# A minibinder for Sebaldella PtsN

A histidine stands out in this site, set on a strand among a loop rich in glycine and leucine and a largely nonpolar stretch of helix. The target is PtsN, the PTS IIA-like nitrogen-regulatory protein of Sebaldella, possibly just one domain of it. All structures and outcomes here are computed, and none has been tested at the bench.

Target sequence: MELMDLIDKRCIKLEVDAKNKNDLFDEMIGLLYDADKINSKEGFKEGILHREAQSSTGLGFELAIPHAKSKEVKVPSIAIGFSKEGLDYDAMDGEPVKLIFMIAAPEDGGDLHVMLLAELAKMLIYEDFREQLLNAKSADEVMDIIRDKAKKL

Starting binder, 64 residues: RRRELRLFLAFAYQLFLDALNDKLEQEEEDESDFDEDEVDFSDFGSDRPFSKMRDVYRHFMRNQ

Each variant is made from the incumbent, the best design so far, and compared with it. Mutations are always in the binder.

## 1. E4V and R6K

In the binder's first helix, an acid becomes valine and an arginine becomes lysine. The starting design has no reliable placement on the target, so neither old residue has known partners. The variant is level by the score and is not kept. Its placement is just as uncertain, leaving no contacts to interpret.

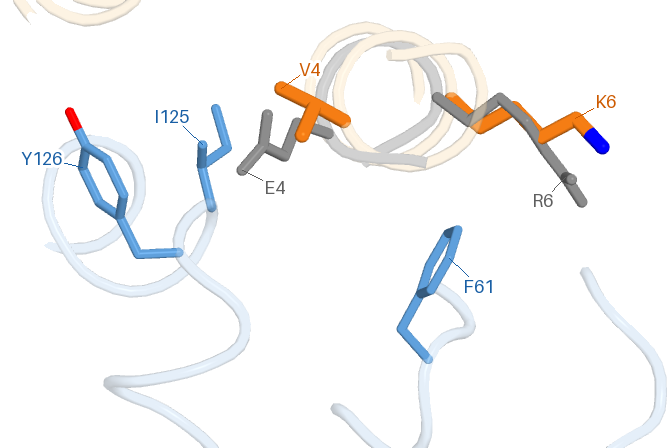
E4V and R6K with target F61, I125 and Y126, with old side chains in gray, new ones in orange and target residues in blue. In every panel, a dashed line is a polar contact in that particular model; only those that persist from model to model count as bonds in the text.

## 2. R3K, R6E, F8D and Q14Y

These mutations, again in helix 1 and without known partners, add two acids and trade an aromatic ring at position 8 for one at 14. The variant is predicted to bind worse. It finds no convincing pose either, and the loss cannot be assigned to any one change.

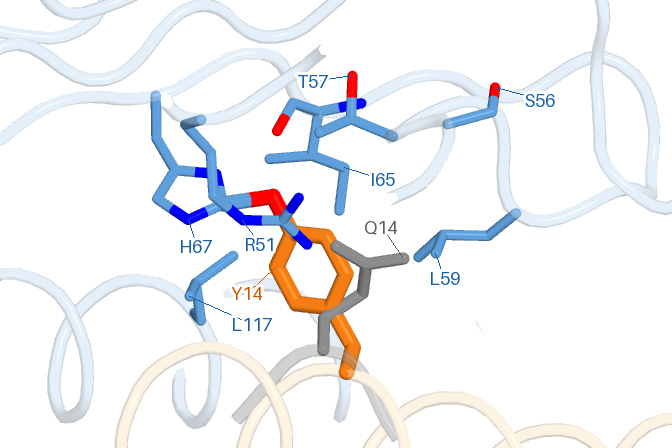
Q14Y with target R51, S56, L59, I65 and H67.

## 3. L15V

Midway along helix 1, a leucine with no assignable contacts becomes the shorter, branched valine. This variant is predicted to bind better and becomes the incumbent. The binder now settles into a definite pose, with V15 against target V114 and L117. A compact nonpolar side chain probably lets the helix sit closer to that patch than leucine allows. As the only mutation, L15V earns the credit.

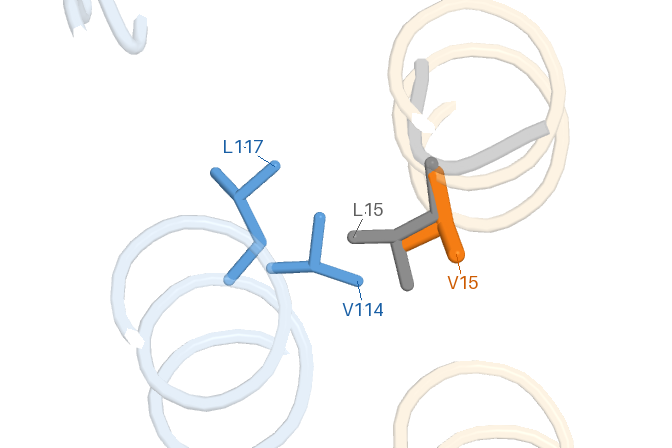
L15V with target V114 and L117.

## 4. F11E and D18T

Binder F11 lies among target L59, L63, I65, L120, A121, L124 and I125. Two turns along, binder D18 forms a salt bridge with target R51, hydrogen-bonds to H67 and touches H113. The variant is far inferior by the score, and its pose becomes unreliable. A carboxylate in that greasy pocket would give up water with nothing to pair with, while threonine cannot supply the charge that suits R51. Either could be responsible.

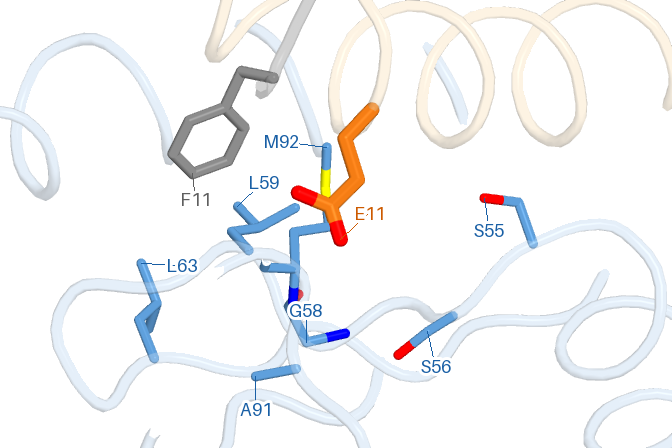
F11E, overlaid on the earlier design's pose, with target S55, S56, L59, L63 and M92.

## 5. L17M and D18N

Binder L17 only grazes target R51, Q54 and S55, while D18 pairs with R51 and H67. Asparagine keeps the shape of aspartate without its charge. The variant is predicted to bind worse and has no dependable placement. Since L17 contributes so little contact, the missing charge is the likelier cause, in keeping with D18T, though neither mutation is isolated.

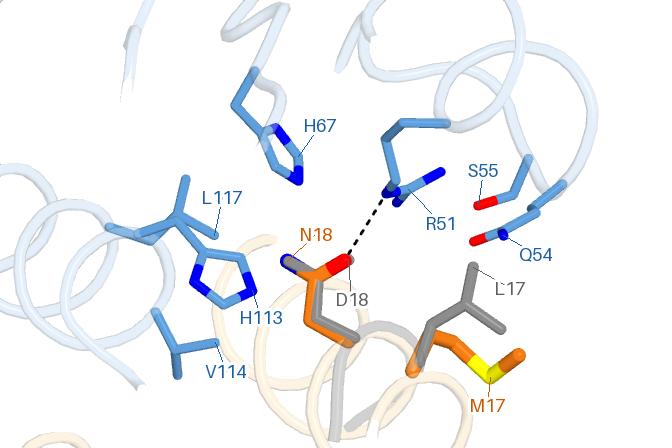
D18N and L17M with target R51, Q54, S55, H67 and H113.

## 6. E4D and Y13P

Binder E4 rests on target Y126, and binder Y13 on target S55. By the score, the variant is far inferior, and no trustworthy pose remains. Shortening an acid is a mild change, so I suspect the proline. It lacks the backbone NH that a helix needs, and here it falls in the middle of the binding face.

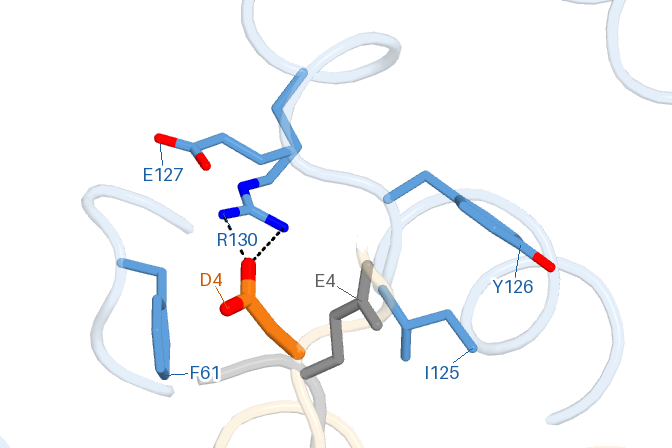
E4D with target F61, I125, Y126, E127 and R130.

## 7. D22V and V56Q

Binder D22 brushes target K69 and H113, while binder V56, in helix 3, sits against target A118 and K122. The variant is predicted to bind worse, and its position on the target is unresolved. Glutamine is longer and more polar than valine and may fit poorly against an alanine. Removing an acid near a lysine could also cost something.

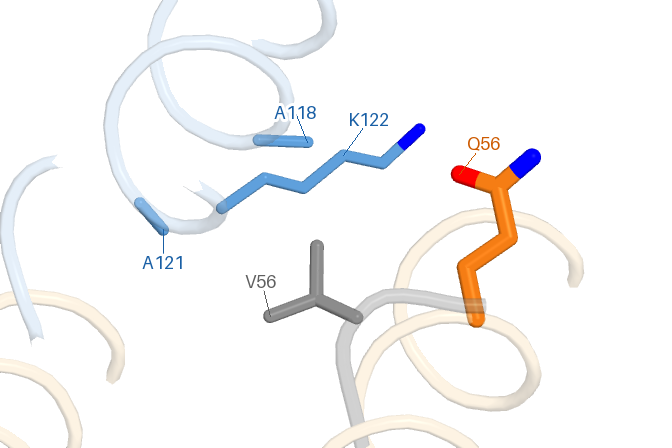
V56Q, overlaid on the earlier design's pose, with target A118, A121 and K122.

## 8. L7I, F11E, V15T and L17D

Binder L7 contacts target L59, F61, L63 and I125, F11 fills the adjoining pocket, and V15 meets target V114 and L117. Binder L17 is peripheral. The variant is predicted to bind far worse and cannot be placed with confidence. Much of the helix's nonpolar stripe has turned polar at once. Both variants carrying F11E lose heavily, which points toward that mutation without proving the case.

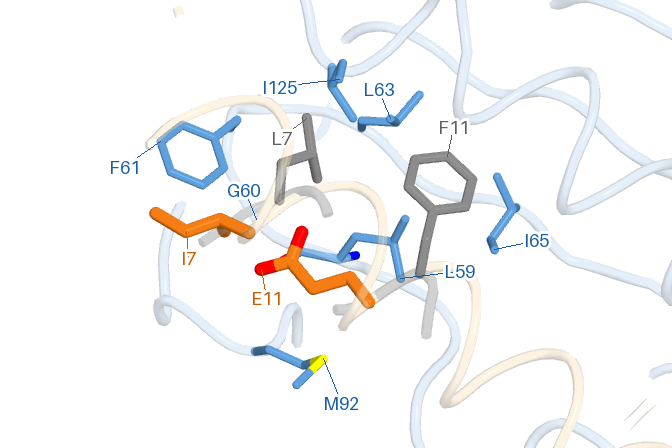
F11E and L7I, overlaid on the earlier design's pose, with target L59, F61, L63, I65 and I125.

## 9. R6Y and H59Y

Binder R6 lies against target F61, and binder H59 against target L153 at the chain's end. Both become tyrosine. The result is inferior by the score, with no well-defined pose. Bulky rings may be awkward at these edges, but the contacts offer no real explanation.

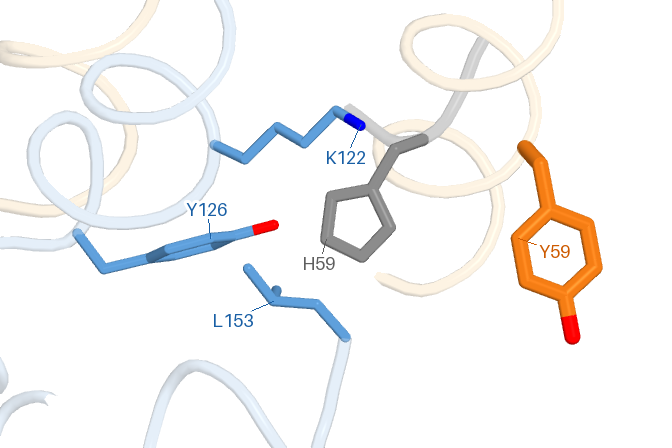
H59Y, overlaid on the earlier design's pose, with target K122, Y126 and L153.

## 10. Q14M and H59D

Binder Q14 hydrogen-bonds to target R51 and the backbone of S56, and also contacts L59 and I65. Binder H59 touches target L153. The variant is predicted to bind about as well, so the incumbent stays. M14 lies against target T57, L59, H67 and L117, while binder D59 just reaches target K122 and Y126. Nonpolar contact may make up for the lost hydrogen bonds, although the two mutations could also offset each other.

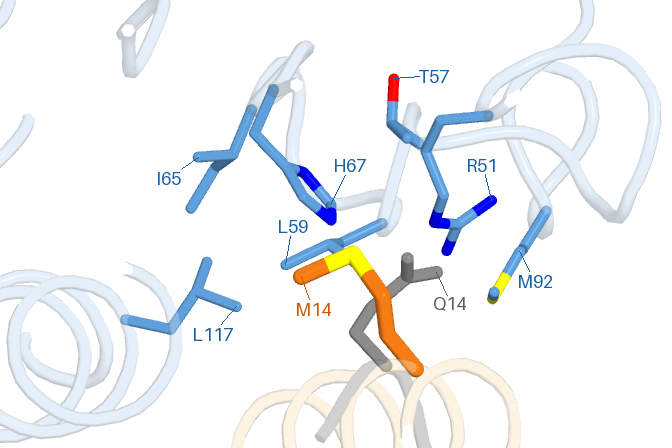
Q14M with target R51, T57, L59, I65, H67 and L117.

## 11. A19T and N21L

Binder A19 has no consistent partner, and binder N21 hydrogen-bonds to target Q54. This variant is superior by the score, and both mutations carry forward. L21 now leans on Q54, and T19 grazes target V114. Elsewhere, binder Y13 gains a hydrogen bond to target S55, binder R48 a salt bridge to target D111, and binder P49 a contact with target M115. An exposed hydrogen bond is often worth little, and leucine favors a helix more than asparagine does, so the gain may reflect better seating overall.

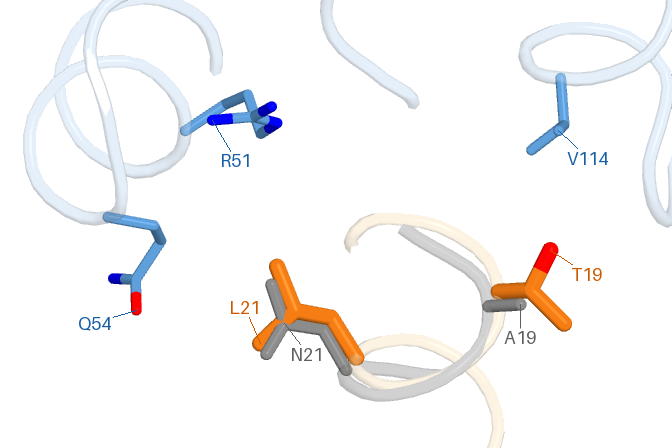
N21L and A19T with target R51, Q54 and V114.

## 12. K52L and H59S

In helix 3, binder K52 lies across target M115 and A118 and forms a salt bridge with E119, but it also sits near the like charge of target K122. Binder H59 touches target L153. The variant is predicted to bind better and takes over as incumbent.

L52 contacts target V114, M115 and A118, and S59 meets target K122. Binder V56 and F60 pick up contacts with target A118 and Y126, respectively, while binder P49 loses its hold. Leucine plausibly suits this nonpolar patch and removes a repulsion, at the price of the salt bridge, though serine may share the credit.

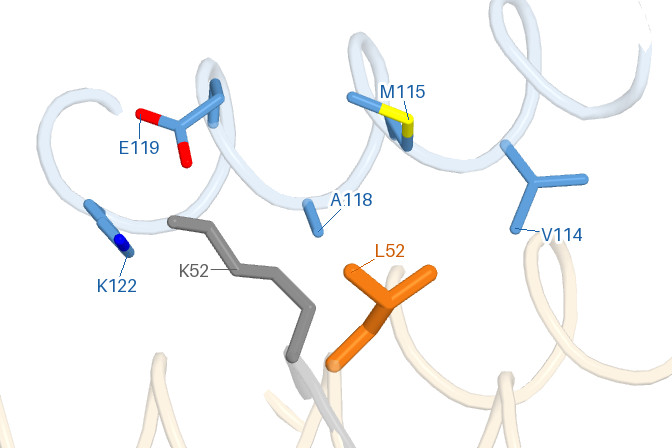
K52L with target V114, M115, A118, E119 and K122.

## 13. F8M, D30A, S46D and F60Y

Binder F8 skims target I125, and binder F60 rests on target I125 and Y126. Binder D30 in helix 1 and S46 in a loop have no regular partners. The score finds this variant superior, and all four mutations are retained. M8 makes fuller contact with I125, Y60 keeps the old ring's partners, and A30 and D46 stay out of the interface. Flexible methionine may fit around I125 more easily, but effects on the binder's own fold could matter too.

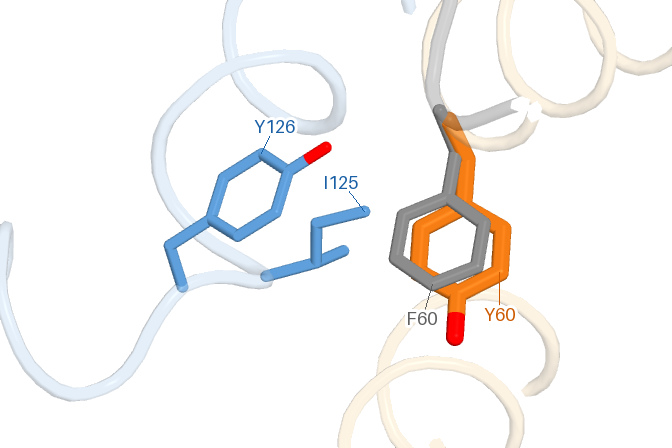
F60Y with target I125 and Y126.

## 14. R3T, L7V, A10G and V15A

Four side chains on helix 1 shrink. Binder R3 touches target F61; L7 touches L59, F61, L63 and I125; A10 touches L59; and V15 touches V114 and L117. The variant is predicted to bind far worse.

The pose survives and T3 still meets target F61, but V7 loses target L59 and L63, and G10 and A15 hardly reach their partners. Binder F11 gains target L117, while D18 no longer lies against target R51. The interface is probably underfilled, and glycine may loosen the helix. Whatever helped in shortening leucine to valine at position 15 need not extend to alanine.

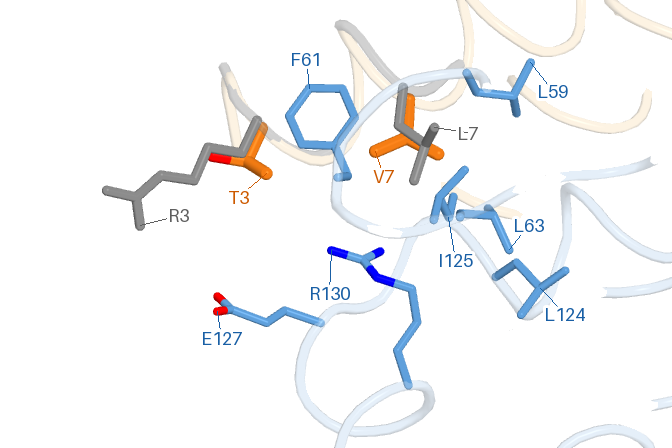
L7V and R3T with target L59, F61, L63, L124 and I125.

## 15. L7F, A10V, Q14M and S59D

Binder L7, A10 and Q14 all contact target L59, with Q14 also hydrogen-bonded to target R51 and S56. Binder S59 rests on target K122. This combination is far inferior by the score and has no credible pose. Methionine at 14 and aspartate at binder position 59 were tolerated together in variant 10, so the likelier trouble is the added bulk at 7 and 10, crowding the target's loop.

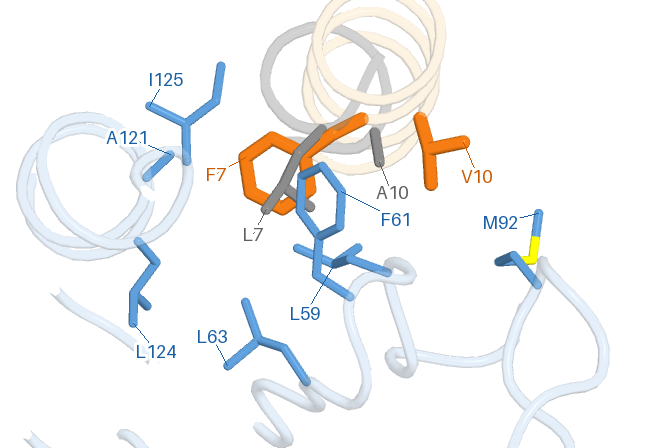
L7F and A10V with target L59, F61, L63, A121 and I125.

## 16. V56I

Binder V56, now nestled against target A118, A121 and K122, grows by one carbon. The variant is predicted to bind far worse. Isoleucine touches the same residues, so the contacts do not explain the drop. My inference is that there is little spare room against the two alanines, which would also fit the loss seen with the variant carrying V56Q.

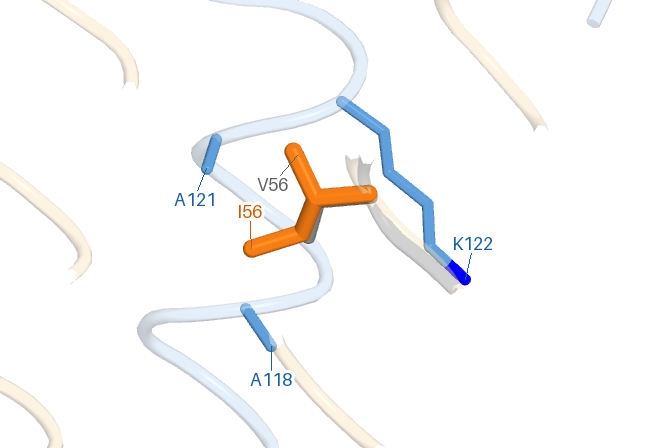
V56I with target A118, A121 and K122.

## 17. D22Y and E27A

Binder D22 hydrogen-bonds to target H113, while binder E27, farther along helix 1, has no lasting contact. The variant is inferior by the score. Y22 gives up the bond and only glances off target K69, and A27 makes no steady contact. A small acid seems to suit this histidine and lysine, consistent with the variant carrying D22V, although neither change at 22 is tested alone.

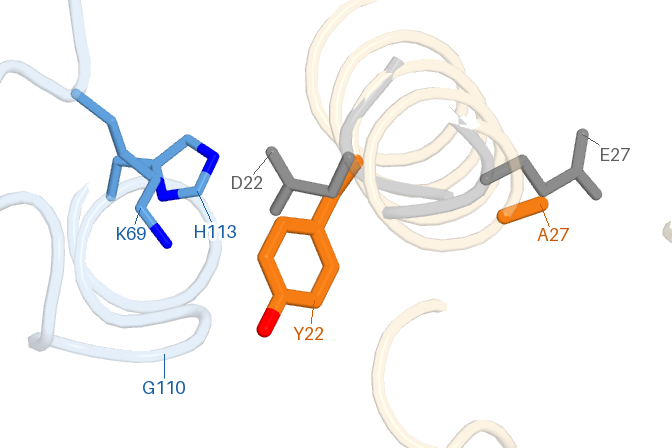
D22Y and E27A with target K69, G110 and H113.

## 18. Y13R and D43S

Binder Y13 hydrogen-bonds to target S55 and lies against S55 and M92. Binder D43, in helix 2, has no regular partner. The score is essentially unchanged, and the incumbent stands. Neither new residue holds a contact with the target. The tyrosine's interactions therefore look dispensable, which suggests that variant 6 suffered more from introducing proline than from losing the ring.

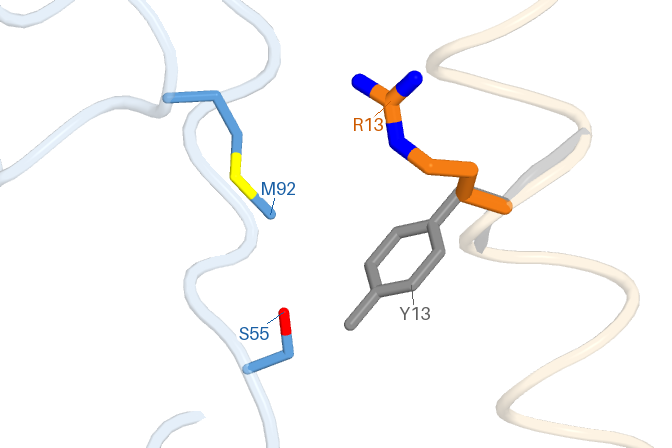
Y13R with target S55 and M92.

## 19. L7F and E25M

Binder L7 sits among target L59, F61, L63 and I125, and binder E25 only fleetingly meets target H50. The variant is predicted to bind far worse. F7 keeps the old partners and adds target A121 and L124, while M25 has none. However, binder F11 loses target L59 and L63 and gains L117 and A118, binder R6 leaves target F61, and binder D18 picks up target V114. The larger ring seems to intrude on F11's pocket and displace the helix, so its extra contacts bring no benefit.

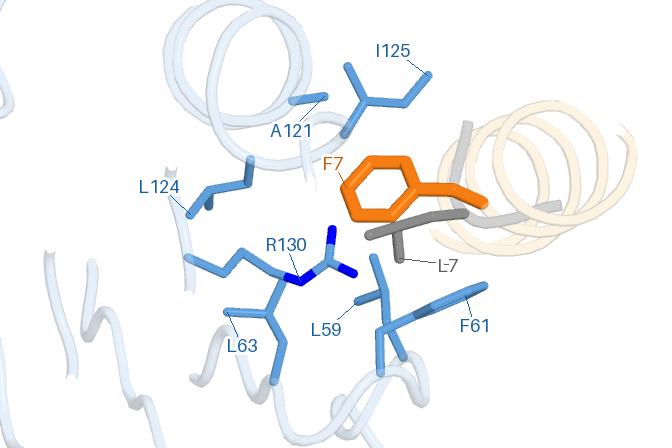
L7F with target L59, F61, L63, A121, L124 and I125.

## What the predictions favor

The best design is variant 13, which carries F8M, L15V, A19T, N21L, D30A, S46D, K52L, H59S and F60Y. It has a confidently modelled interface and is predicted to bind far better than the start.

Final binder: RRRELRLMLAFAYQVFLDTLLDKLEQEEEAESDFDEDEVDFSDFGDDRPFSLMRDVYRSYMRNQ

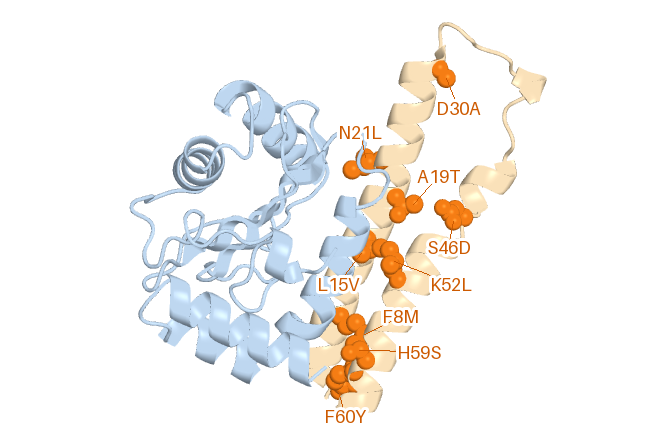
The whole final complex, with the target in pale blue, the binder in pale orange and the side chains that differ from the start as orange spheres.

The predictions favor a closely sized nonpolar stripe on binder helix 1. Phenylalanine at 11 fills the pocket of target L59, L63, I65, L120, A121 and L124, flanked by leucine at 7 against target F61, alanine at 10 against L59, and valine at 15 against V114 and L117. Beyond that stripe, aspartate at 18 suits target R51 and H67, and aspartate at 22 suits H113. Position 14 appears to accept glutamine or methionine, and 13 can do without its ring.

On binder helix 3, the preferred arrangement puts leucine at 52 on target V114, M115 and A118, valine at 56 against A118 and A121, and an aromatic ring at 60 on I125 and Y126. Binder R48 adds a salt bridge to target D111.

The changes to avoid are charge at 11, loss of the acids at 18 and 22, proline within helix 1, wholesale shrinking of the stripe, and extra bulk at 7 or 56. Only the valines at 15 and 56 rest on single mutations, and the other preferences are inferred from changes made together.